The target is Enhancer of rudimentary homolog 1 from *Schizosaccharomyces*.

Target sequence: MSPPPAESHIILLIQQGSDPKTRIWSDHCSLRSAIEYIVGVYQTNQAVSEKESIDVSRFFNFFDEIYDCVPLVYDRHFRAYIPHEKQWLLHHAQEYLTAARQIP

Starting binder sequence: QNKVYNLDDEEGLEKLFVILSKDAIENGVSVKKIIKLYKEMVEILKSSDGSNKRIINYLEILIEILERYSNLDFFRIRR

Here is the predicted structure of the unmutated complex.
Amino acid sequence: MSPPPAESHIILLIQQGSDPKTRIWSDHCSLRSAIEYIVGVYQTNQAVSEKESIDVSRFFNFFDEIYDCVPLVYDRHFRAYIPHEKQWLLHHAQEYLTAARQIP
Amino acid sequence: QNKVYNLDDEEGLEKLFVILSKDAIENGVSVKKIIKLYKEMVEILKSSDGSNKRIINYLEILIEILERYSNLDFFRIRR
């Protein structure tokens, strides 16, 4: 398994549903930044406040059914952005959501 | 909060090309090597019993961007 470099620059390619005209991209200086972005997309689209805990199953389903997301992760060996499986990004997001959960 | 660009937008495509190629160009690596890498990945993914049509489509878009803008004289935009 290639090391998932938490500090690597990431490009996210995103498409809402099946319409290619909705394809967008954004760049992120880190995996955490990319994760925060897709969490924000989910929260906004599903009307989930920042204070609500996120149901991981619904989060995964949203990116399976509504938004398509492909992470391109910079690889120092190839000096190129390498596409990773969507599940790779979503599992890292799950780790982030679990670790960030706090009772105020 | 990061800037978001549309893939149908020429400005967005040009900025994406710069990001995709920047480190390679700065380190003396040809953009053609990146294109070759992506083409090899496409061939590998096509030959597997492919659940990865989505990734193939995005790789083909990246290849098109790299070929399009590498054929423009990117470095002739001097000054």
């Amino acid at each position: 398994m290639s090391p998932p470099p938490a500090e690597s620059h990431i490009i996210l390619l995103i498409q809402q549903g099946s319409d290619p005209k909705t394809r967008i991209w954004s760049d992120h200086c880190s995996l955490r930044s990319a994760i925060e972005y897709i969490v924000g997309v989910y929260q906004t689209n599903q009307a989930v406040s920042e204070k609500e805990s996120i149901d991981v199953s619904r989060f995964f389903n949203f990116f399976d059914e509504i938004y398509d997301c492909v992470p391109l992760v910079y690889d120092r060996h190839f000096r190129a952005y390498i596409p990773h499986e969507k599940q790779w990004l979503l599992h890292h997001a799950q780790e982030y959501l679990t670790a960030a959960r706090q009772i105020p | 909060q990061n800037k978001v660009y549309n893939l149908d937008d020429e400005e967005g495509l040009e900025k994406l090309f710069v990001i995709l190629s920047k480190d390679a160009i700065e380190n003396g690596v040809s953009v053609k090597k990146i294109i070759k890498l992506y083409k090899e990945m496409v061939e590998i993914l096509k030959s597997s019993d492919g659940s990865n049509k989505r990734i193939i489509n995005y790789l083909e878009i990246l290849i098109e961007i790299l070929e399009r803008y590498s054929n423009l004289d990117f470095f002739r935009i001097r000054r």

Every structure and every binding effect described here is a computed prediction; none has been measured in a laboratory.

### Round 1: I19K, I34Y, Y38M

The starting binder is the first working design. I19K replaces an isoleucine in the binder's first helix that packs against target Ile11, Trp25, Asp27 and Tyr81. In the second helix, I34Y replaces a residue packed on target Ala80, and Y38M replaces a tyrosine whose side chain hydrogen-bonds to the backbone of target Tyr81.

Taken together, the three substitutions are predicted to disfavor binding strongly, so the working design stays unchanged. Lys19 gains a modelled salt bridge with target Asp27 but loses contact with Trp25 and Tyr81. Tyr34 takes up a hydrogen bond to the Tyr81 backbone, while Met38 has no steady contact. Binder Asp23 also loses its salt bridge with target Arg79. One likely factor is the placing of a charged side chain against a largely aromatic and aliphatic surface.

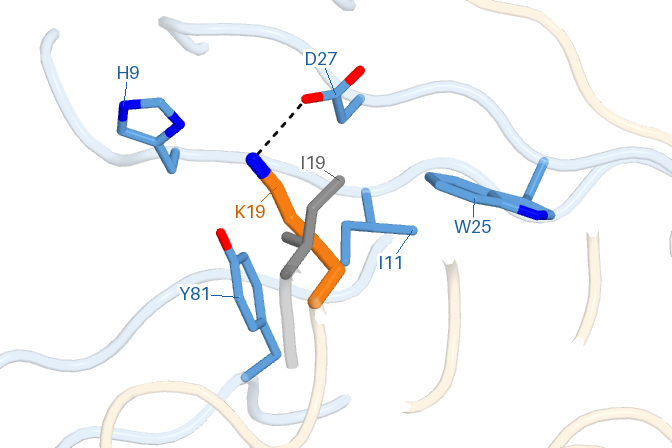
Close-up of I19K near target residues His9, Ile11, Trp25, Asp27 and Tyr81, with the old side chain in gray, the new one in orange and the target in blue. Only one of the repeated predictions is pictured each time, with dashes for its possible hydrogen bonds; only those that persist from model to model count as bonds in the text.

### Round 2: D8N, I19V, N27H

D8N lies in the loop before the first helix, where the aspartate only grazes target Lys21. I19V trims the same isoleucine by one carbon. N27H, near the end of the first helix, replaces an asparagine packed on target Arg79.

After these substitutions, the binder is predicted to bind tighter, by a plain margin, and the triple variant becomes the working design. Asn8 now hydrogen-bonds to the backbone of target Pro20 and Lys21. Val19 keeps Ile11, Trp25 and Tyr81 but gives up Asp27, and His27 adds a hydrogen bond to Arg79. The new polar contacts may account for some of the gain, though the round cannot divide it among the three changes.

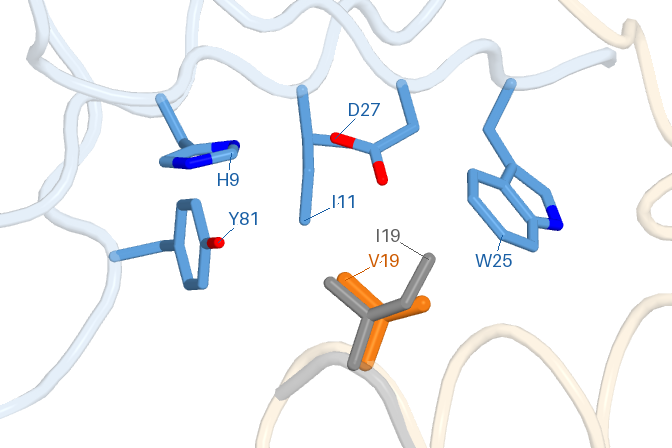
Close-up of I19V with target residues His9, Ile11, Trp25, Asp27 and Tyr81.

### Round 3: D23L, H27G, I61W

In the first helix, binder Asp23 hydrogen-bonds to target Tyr74 and forms a salt bridge with target Arg79, which His27 also contacts. Ile61, in the third helix, packs on target Arg23. The substitutions put leucine, glycine and tryptophan at these positions.

Curator note: with D23L, H27G and I61W in place, the binder is predicted to bind the target much worse, and the working design is kept. Leu23 still packs on Tyr74 but has no polar contact. Gly27 reaches Arg79 only through its backbone, whereas Trp61 adds contact with target Leu13. Losing the negative charge opposite Arg79 is a reasonable suspect, although the effects are not separated.

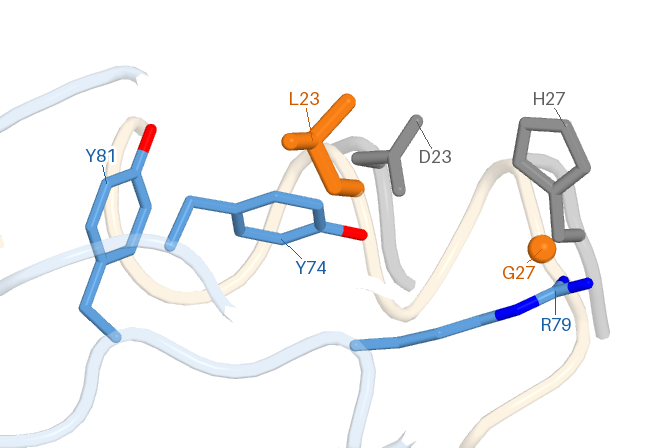
Close-up of D23L and H27G with target residues Tyr74, Arg79 and Tyr81.

### Round 4: K3Y, K15N, V19M, M41Y

Lys3, in the binder's first loop, makes only marginal contact with target Trp25, Ser26 and Asp27. Lys15 packs on Trp25 from the first helix, one turn before Val19, which touches Ile11, Trp25 and Tyr81. Met41, in the second helix, packs on target Ile82 and Pro83.

The K3Y, K15N, V19M and M41Y variant looks like a worse binder than the running best in this prediction, and it is not carried forward. Tyr3, Asn15 and Tyr41 keep much the same partners as before. Met19 exchanges Tyr81 for Asp27, and binder Ile34 loses Ala80. The longer methionine may fit this patch less well than valine, but the contacts leave the cause open.

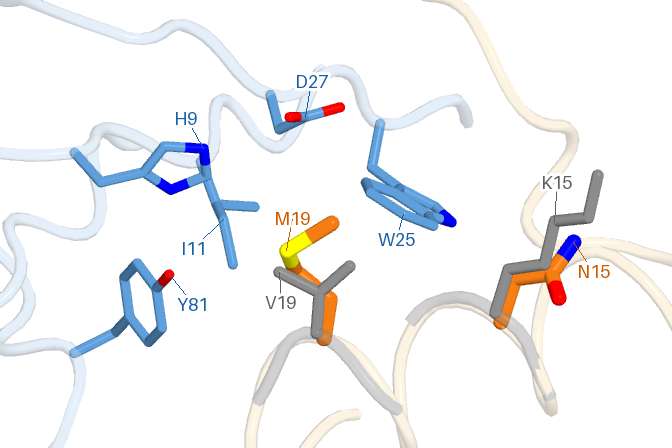
Close-up of V19M and K15N with target residues His9, Ile11, Trp25, Asp27 and Tyr81.

### Round 5: L7K, G12V, D23E, I61F

Leu7, in the first loop, pairs backbone to backbone with target Arg23 and packs on Arg23, Ile24 and Trp25. Gly12, at the start of the first helix, offers a backbone hydrogen bond to Trp25. Asp23 and Ile61 hold the contacts described in round 3.

This combination is worth a look, because it is predicted to impair binding to the target severely; the working design remains in place. Lys7 sits near Arg23 without the backbone pairing, and Val12 packs on Trp25 but loses its hydrogen bond. Glu23 keeps only packing on Tyr74, despite retaining the negative charge, and Phe61 barely reaches Leu13. Repulsion between Lys7 and Arg23 probably contributes.

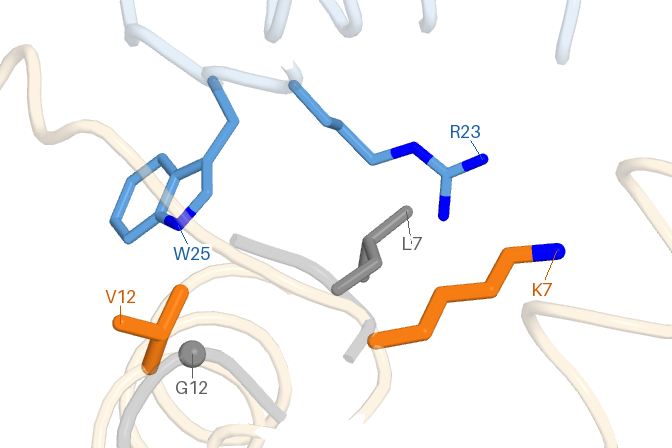
Close-up of L7K and G12V with target residues Arg23 and Trp25, the old binder being laid onto the new pose.

### Round 6: N2Q, K3R, Y58H

Asn2, near the binder's start, hydrogen-bonds to target His28 and Ser33. Lys3 remains a marginal neighbor of Trp25, Ser26 and Asp27. Tyr58, in the third helix, packs on target Leu13 and Val70 and hydrogen-bonds to Asp68.

Here is the call for N2Q, K3R and Y58H: predicted binding is down, and the working design stands. Gln2 has no steady contact, and Arg3 behaves much like the lysine. His58 hydrogen-bonds to Arg23 and Asp68 and still packs on Val70, but it no longer covers Leu13. The smaller ring may leave part of this nonpolar surface uncovered, while the loss of the Asn2 contacts is an equally open explanation.

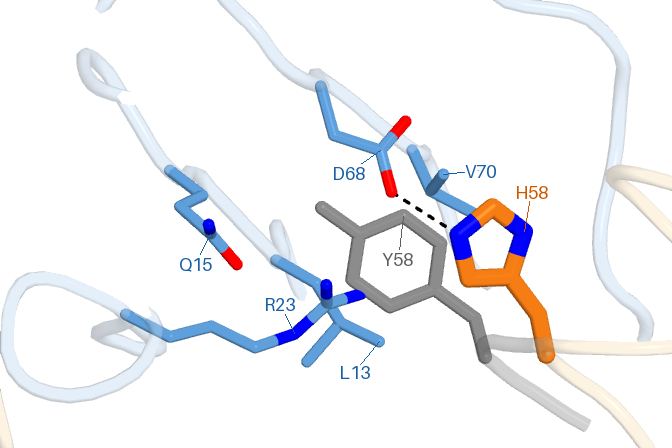
Close-up of Y58H with target residues Leu13, Gln15, Arg23, Asp68 and Val70.

### Round 7: K3E, N6L, L7R, D23G

Three of these substitutions fall in the first loop: at Lys3, at Asn6, which lightly touches target Arg23 and Ile24, and at Leu7, with its backbone pairing and nonpolar packing. The fourth removes the Asp23 side chain and its contacts with Tyr74 and Arg79.

Taken together, K3E, N6L, L7R and D23G are predicted to disfavor binding strongly, and the working design is retained. The model does not settle on a trustworthy placement for this variant, so no new contacts can be read from it. An arginine at position 7 would bring a positive charge toward target Arg23, a plausible source of trouble.

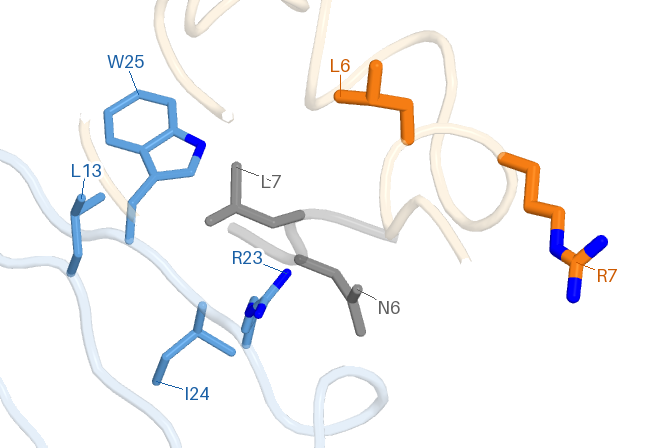
Close-up of L7R and N6L with target residues Leu13, Arg23, Ile24 and Trp25, the variant being laid onto the earlier design's pose.

### Round 8: K3P, S21T, H27N

K3P changes the marginal loop lysine. S21T lies in the first helix at a residue with no steady target contact. H27N restores the asparagine of the starting binder, in place of a histidine that packs on and hydrogen-bonds to target Arg79.

After these substitutions, the binder is predicted to bind about as before, and the working design does not change. Pro3 still grazes Trp25 and Ser26, Thr21 contacts nothing steadily, and Asn27 packs on Arg79 without the hydrogen bond. That bond may therefore matter little, unless another change offsets its loss.

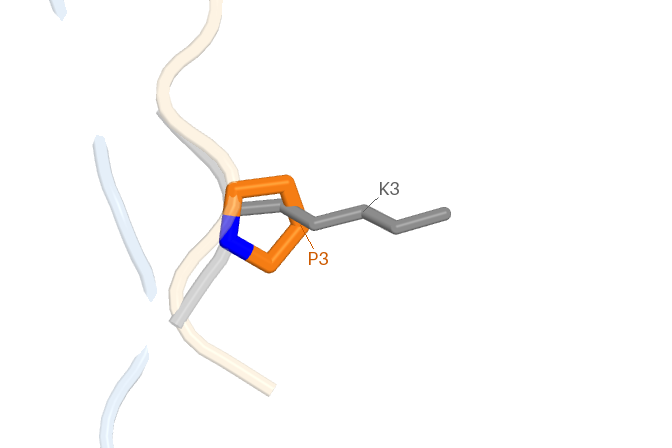
Close-up of K3P, where no target residue is close enough to be drawn.

### Round 9: V4T, N6D, L16F, D23M

Val4, in the first loop, packs on target Ile24 and Tyr37, close to lightly engaged Asn6. Leu16 packs on Ile11 and Trp25 from the first helix, and Asp23 holds Tyr74 and Arg79.

Curator note: with V4T, N6D, L16F and D23M in place, the binder is predicted to bind the target worse, so the working design is kept. Thr4 gains a hydrogen bond to Tyr37, and Phe16 spreads to Leu13 and Leu72. Met23 packs on His9 and Tyr74 but loses Arg79, to which His27 also loses its hydrogen bond. The added nonpolar contact evidently does not compensate, perhaps because the charge pairing with Arg79 is gone.

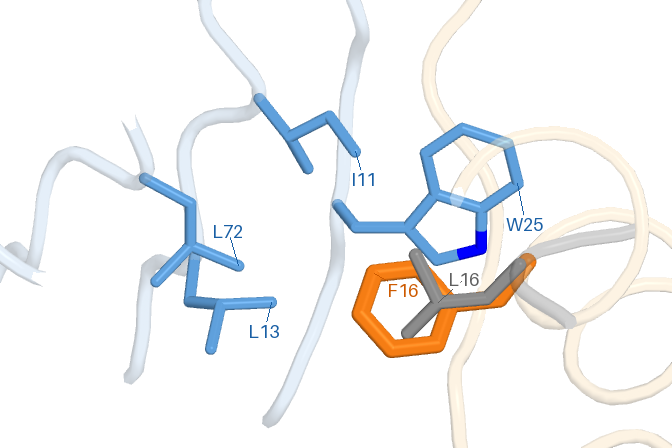
Close-up of L16F with target residues Ile11, Leu13, Trp25 and Leu72.

### Round 10: K3P, L13Q, N52S, R54S

K3P returns with new companions. Leu13, in the first helix, and Asn52, in the loop before the third, have no steady target contact. Arg54, in the third helix, forms a salt bridge with target Asp68.

The K3P, L13Q, N52S and R54S variant looks like a better binder than the running best, by a plain predicted margin, and becomes the working design. Ser54 replaces the salt bridge with a hydrogen bond to Asp68, and Gln13 and Ser52 still touch nothing steadily. Several contacts elsewhere are lost, including the hydrogen bond from Tyr58 to Asp68. The listed contacts therefore do not explain the gain, and no single substitution can be credited.

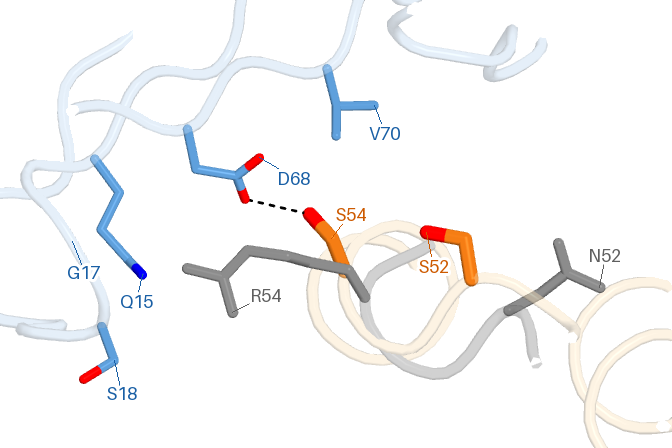
Close-up of R54S and N52S with target residues Gln15, Gly17, Ser18, Asp68 and Val70.

### Round 11: N2S, N8S, V19P, L20K

Asn2 now hydrogen-bonds to the backbone of target Asp27 as well as to His28 and Ser33. Asn8 hydrogen-bonds to the backbone of Pro20 and Lys21. In the first helix, Val19 packs on Ile11, Trp25 and Tyr81, and Leu20 on Tyr81.

This set is worth a look, because it is predicted to impair binding to the target severely, leaving the working design as it was. No dependable placement emerges, so the fate of each contact is unknown. Proline is generally disruptive inside a helix, which may be part of the problem.

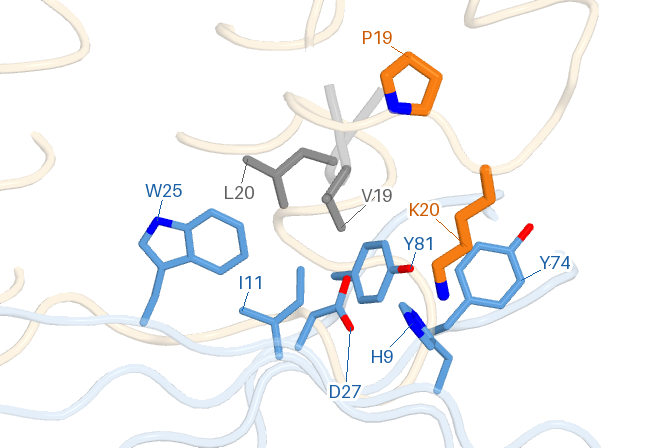
Close-up of V19P and L20K with target residues His9, Ile11, Trp25, Asp27, Tyr74 and Tyr81, the variant being laid onto the earlier design's pose.

### Round 12: L16E, D23Y, Y38F, M41E

Leu16 packs on Ile11 and Trp25, and Asp23 engages Tyr74 and Arg79. In the second helix, Tyr38 hydrogen-bonds to the Tyr81 backbone and Met41 packs on Ile82 and Pro83.

Here is the call for L16E, D23Y, Y38F and M41E: predicted binding is sharply down, and the working design stays. Again the modelled placement is too uncertain to yield contacts. Two glutamates would put charge where nonpolar side chains had packed, a likely but unisolated cause.

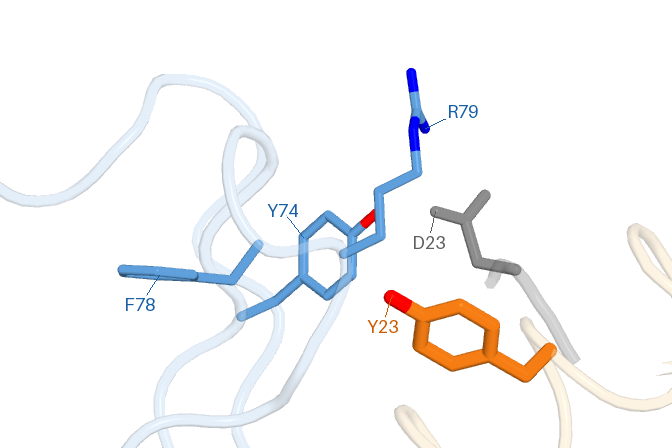
Close-up of D23Y with target residues Tyr74, Phe78 and Arg79, the variant being laid onto the earlier design's pose.

### Round 13: D23S, L37F, M41F

D23S shortens the residue that bridges to Arg79. L37F and M41F put aromatic rings in the second helix, where Leu37 packs on target Phe78 and Met41 on Ile82 and Pro83.

Taken together, the three substitutions are predicted to disfavor binding, and the working design is not replaced. Ser23 keeps a hydrogen bond to Tyr74 but loses the salt bridge. Phe37 adds Ala80 and Ile82, Phe41 holds its old partners, and Ile34 loses Ala80. The missing charge at position 23 is one reasonable explanation.

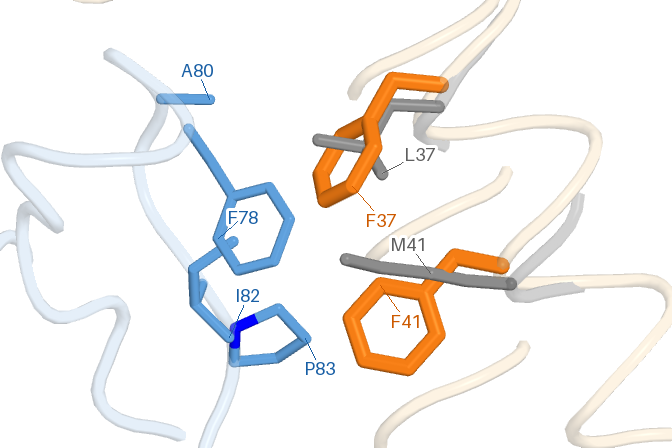
Close-up of L37F and M41F with target residues Phe78, Ala80, Ile82 and Pro83.

### Round 14: N6D, D49G, R76D

Asn6 skims Arg23 and Ile24 from the first loop. Asp49, in the loop after the second helix, and Arg76, near the end of the third, have no steady target contact.

After N6D, D49G and R76D, the binder is predicted to bind about as before, and the working design is kept. Asp6 makes the same slight contacts, while Gly49 and Asp76 remain clear of the target. Little changes at the interface, in keeping with the flat result.

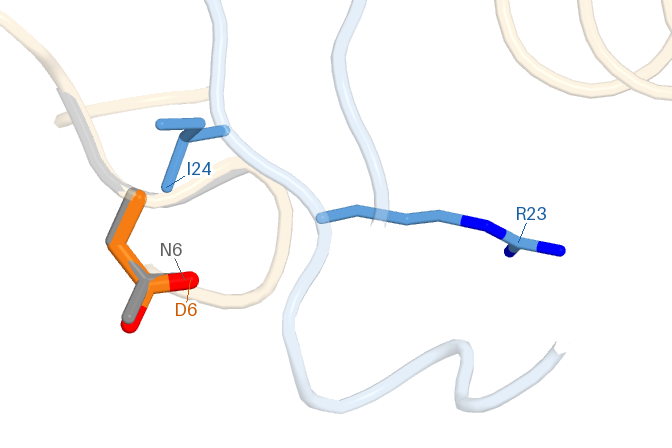
Close-up of N6D with target residues Arg23 and Ile24.

### Round 15: N8Q, I34V, L37F, S54G

Asn8 hydrogen-bonds to the backbone of Pro20 and Lys21, Ile34 packs on Ala80, Leu37 on Phe78, and Ser54 hydrogen-bonds to Asp68.

Curator note: with N8Q, I34V, L37F and S54G in place, the binder is predicted to bind the target worse, and the working design remains. Gln8 keeps the Pro20 hydrogen bond but only packs on Lys21. Val34 and Gly54 lose steady contact, though Phe37 reaches Ala80 and Ile82. The smaller side chains at 34 and 54 may simply fall short.

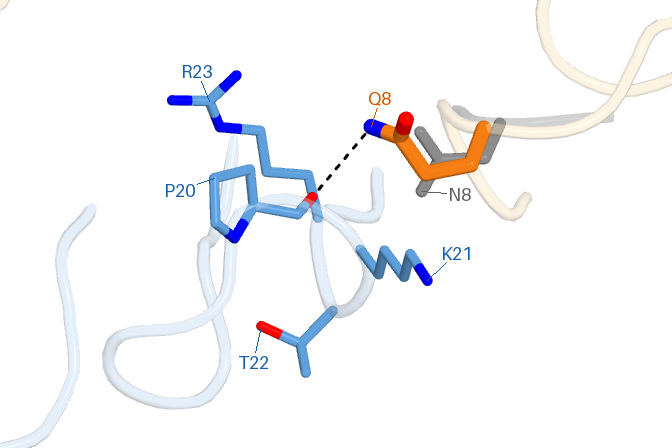
Close-up of N8Q with target residues Pro20, Lys21, Thr22 and Arg23.

### Round 16: V29E, K46E, S51Y

Val29, in the loop after the first helix, brushes Phe78 and Arg79. Lys46, in the second helix, and Ser51, in the following loop, have no steady target contact.

The V29E, K46E and S51Y variant looks like neither a better nor a worse binder than the running best in this prediction, and the working design stands. Glu29 forms a salt bridge with Arg79, while the other two positions stay clear of the target. With Asp23 already paired to Arg79, a second acid may add little.

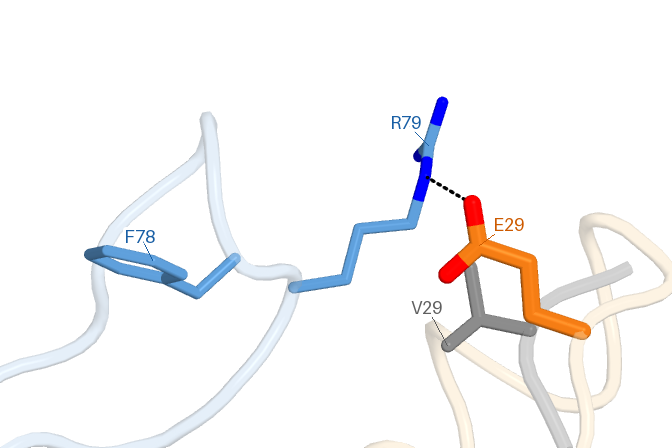
Close-up of V29E with target residues Phe78 and Arg79.

### The final design and what the target favors

The best design overall is the one adopted in round 10, which is predicted to bind better than the starting binder. It carries K3P, D8N, L13Q, I19V, N27H, N52S and R54S.

Final binder sequence: QNPVYNLNDEEGQEKLFVVLSKDAIEHGVSVKKIIKLYKEMVEILKSSDGSSKSIINYLEILIEILERYSNLDFFRIRR

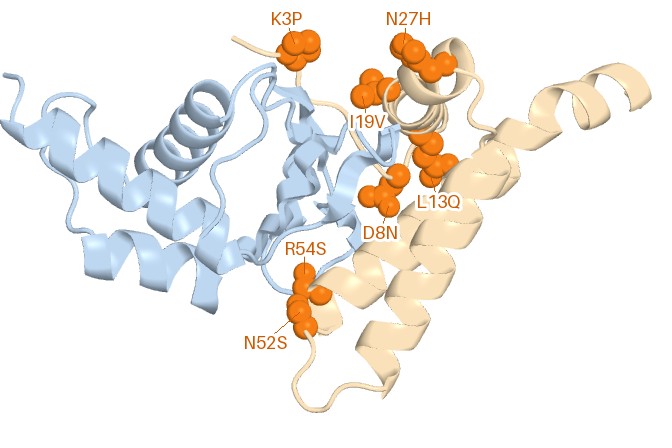
The whole final complex, with the target in pale blue, the binder in pale orange and the side chains that differ from the start as orange spheres.

The predictions favor a compact nonpolar face on the binder's first helix. Leucine at 16 and valine at 19 suit target Ile11 and Trp25, and every set that altered them after round 2 fares worse. Leucine at 7 also looks worth keeping, since both sets that put a positive charge there, facing Arg23, fare far worse.

Aspartate at 23 is the clearest polar preference. All six replacements tried there, glutamate included, belong to weaker sets, and each one with readable contacts loses the salt bridge to Arg79. Histidine at 27 seems optional. Asparagine at 2 and 8 supplies hydrogen bonds, and sets that changed either are predicted to be worse.

On the second helix, the predictions favor isoleucine at 34, leucine at 37, tyrosine at 38 and methionine at 41; larger aromatic rings at 37 and 41 bring no visible benefit. On the third, tyrosine at 58 and isoleucine at 61 are best left alone, and a small polar serine at 54 is compatible with Asp68. Position 3 tolerates proline, and aspartate at 6 is tolerated in one set.

What to avoid, then, is charge against the nonpolar patches, proline within the first helix and the loss of Asp23. Because substitutions were always tested in groups, these remain preferences of the predictions, not proven rules for single residues.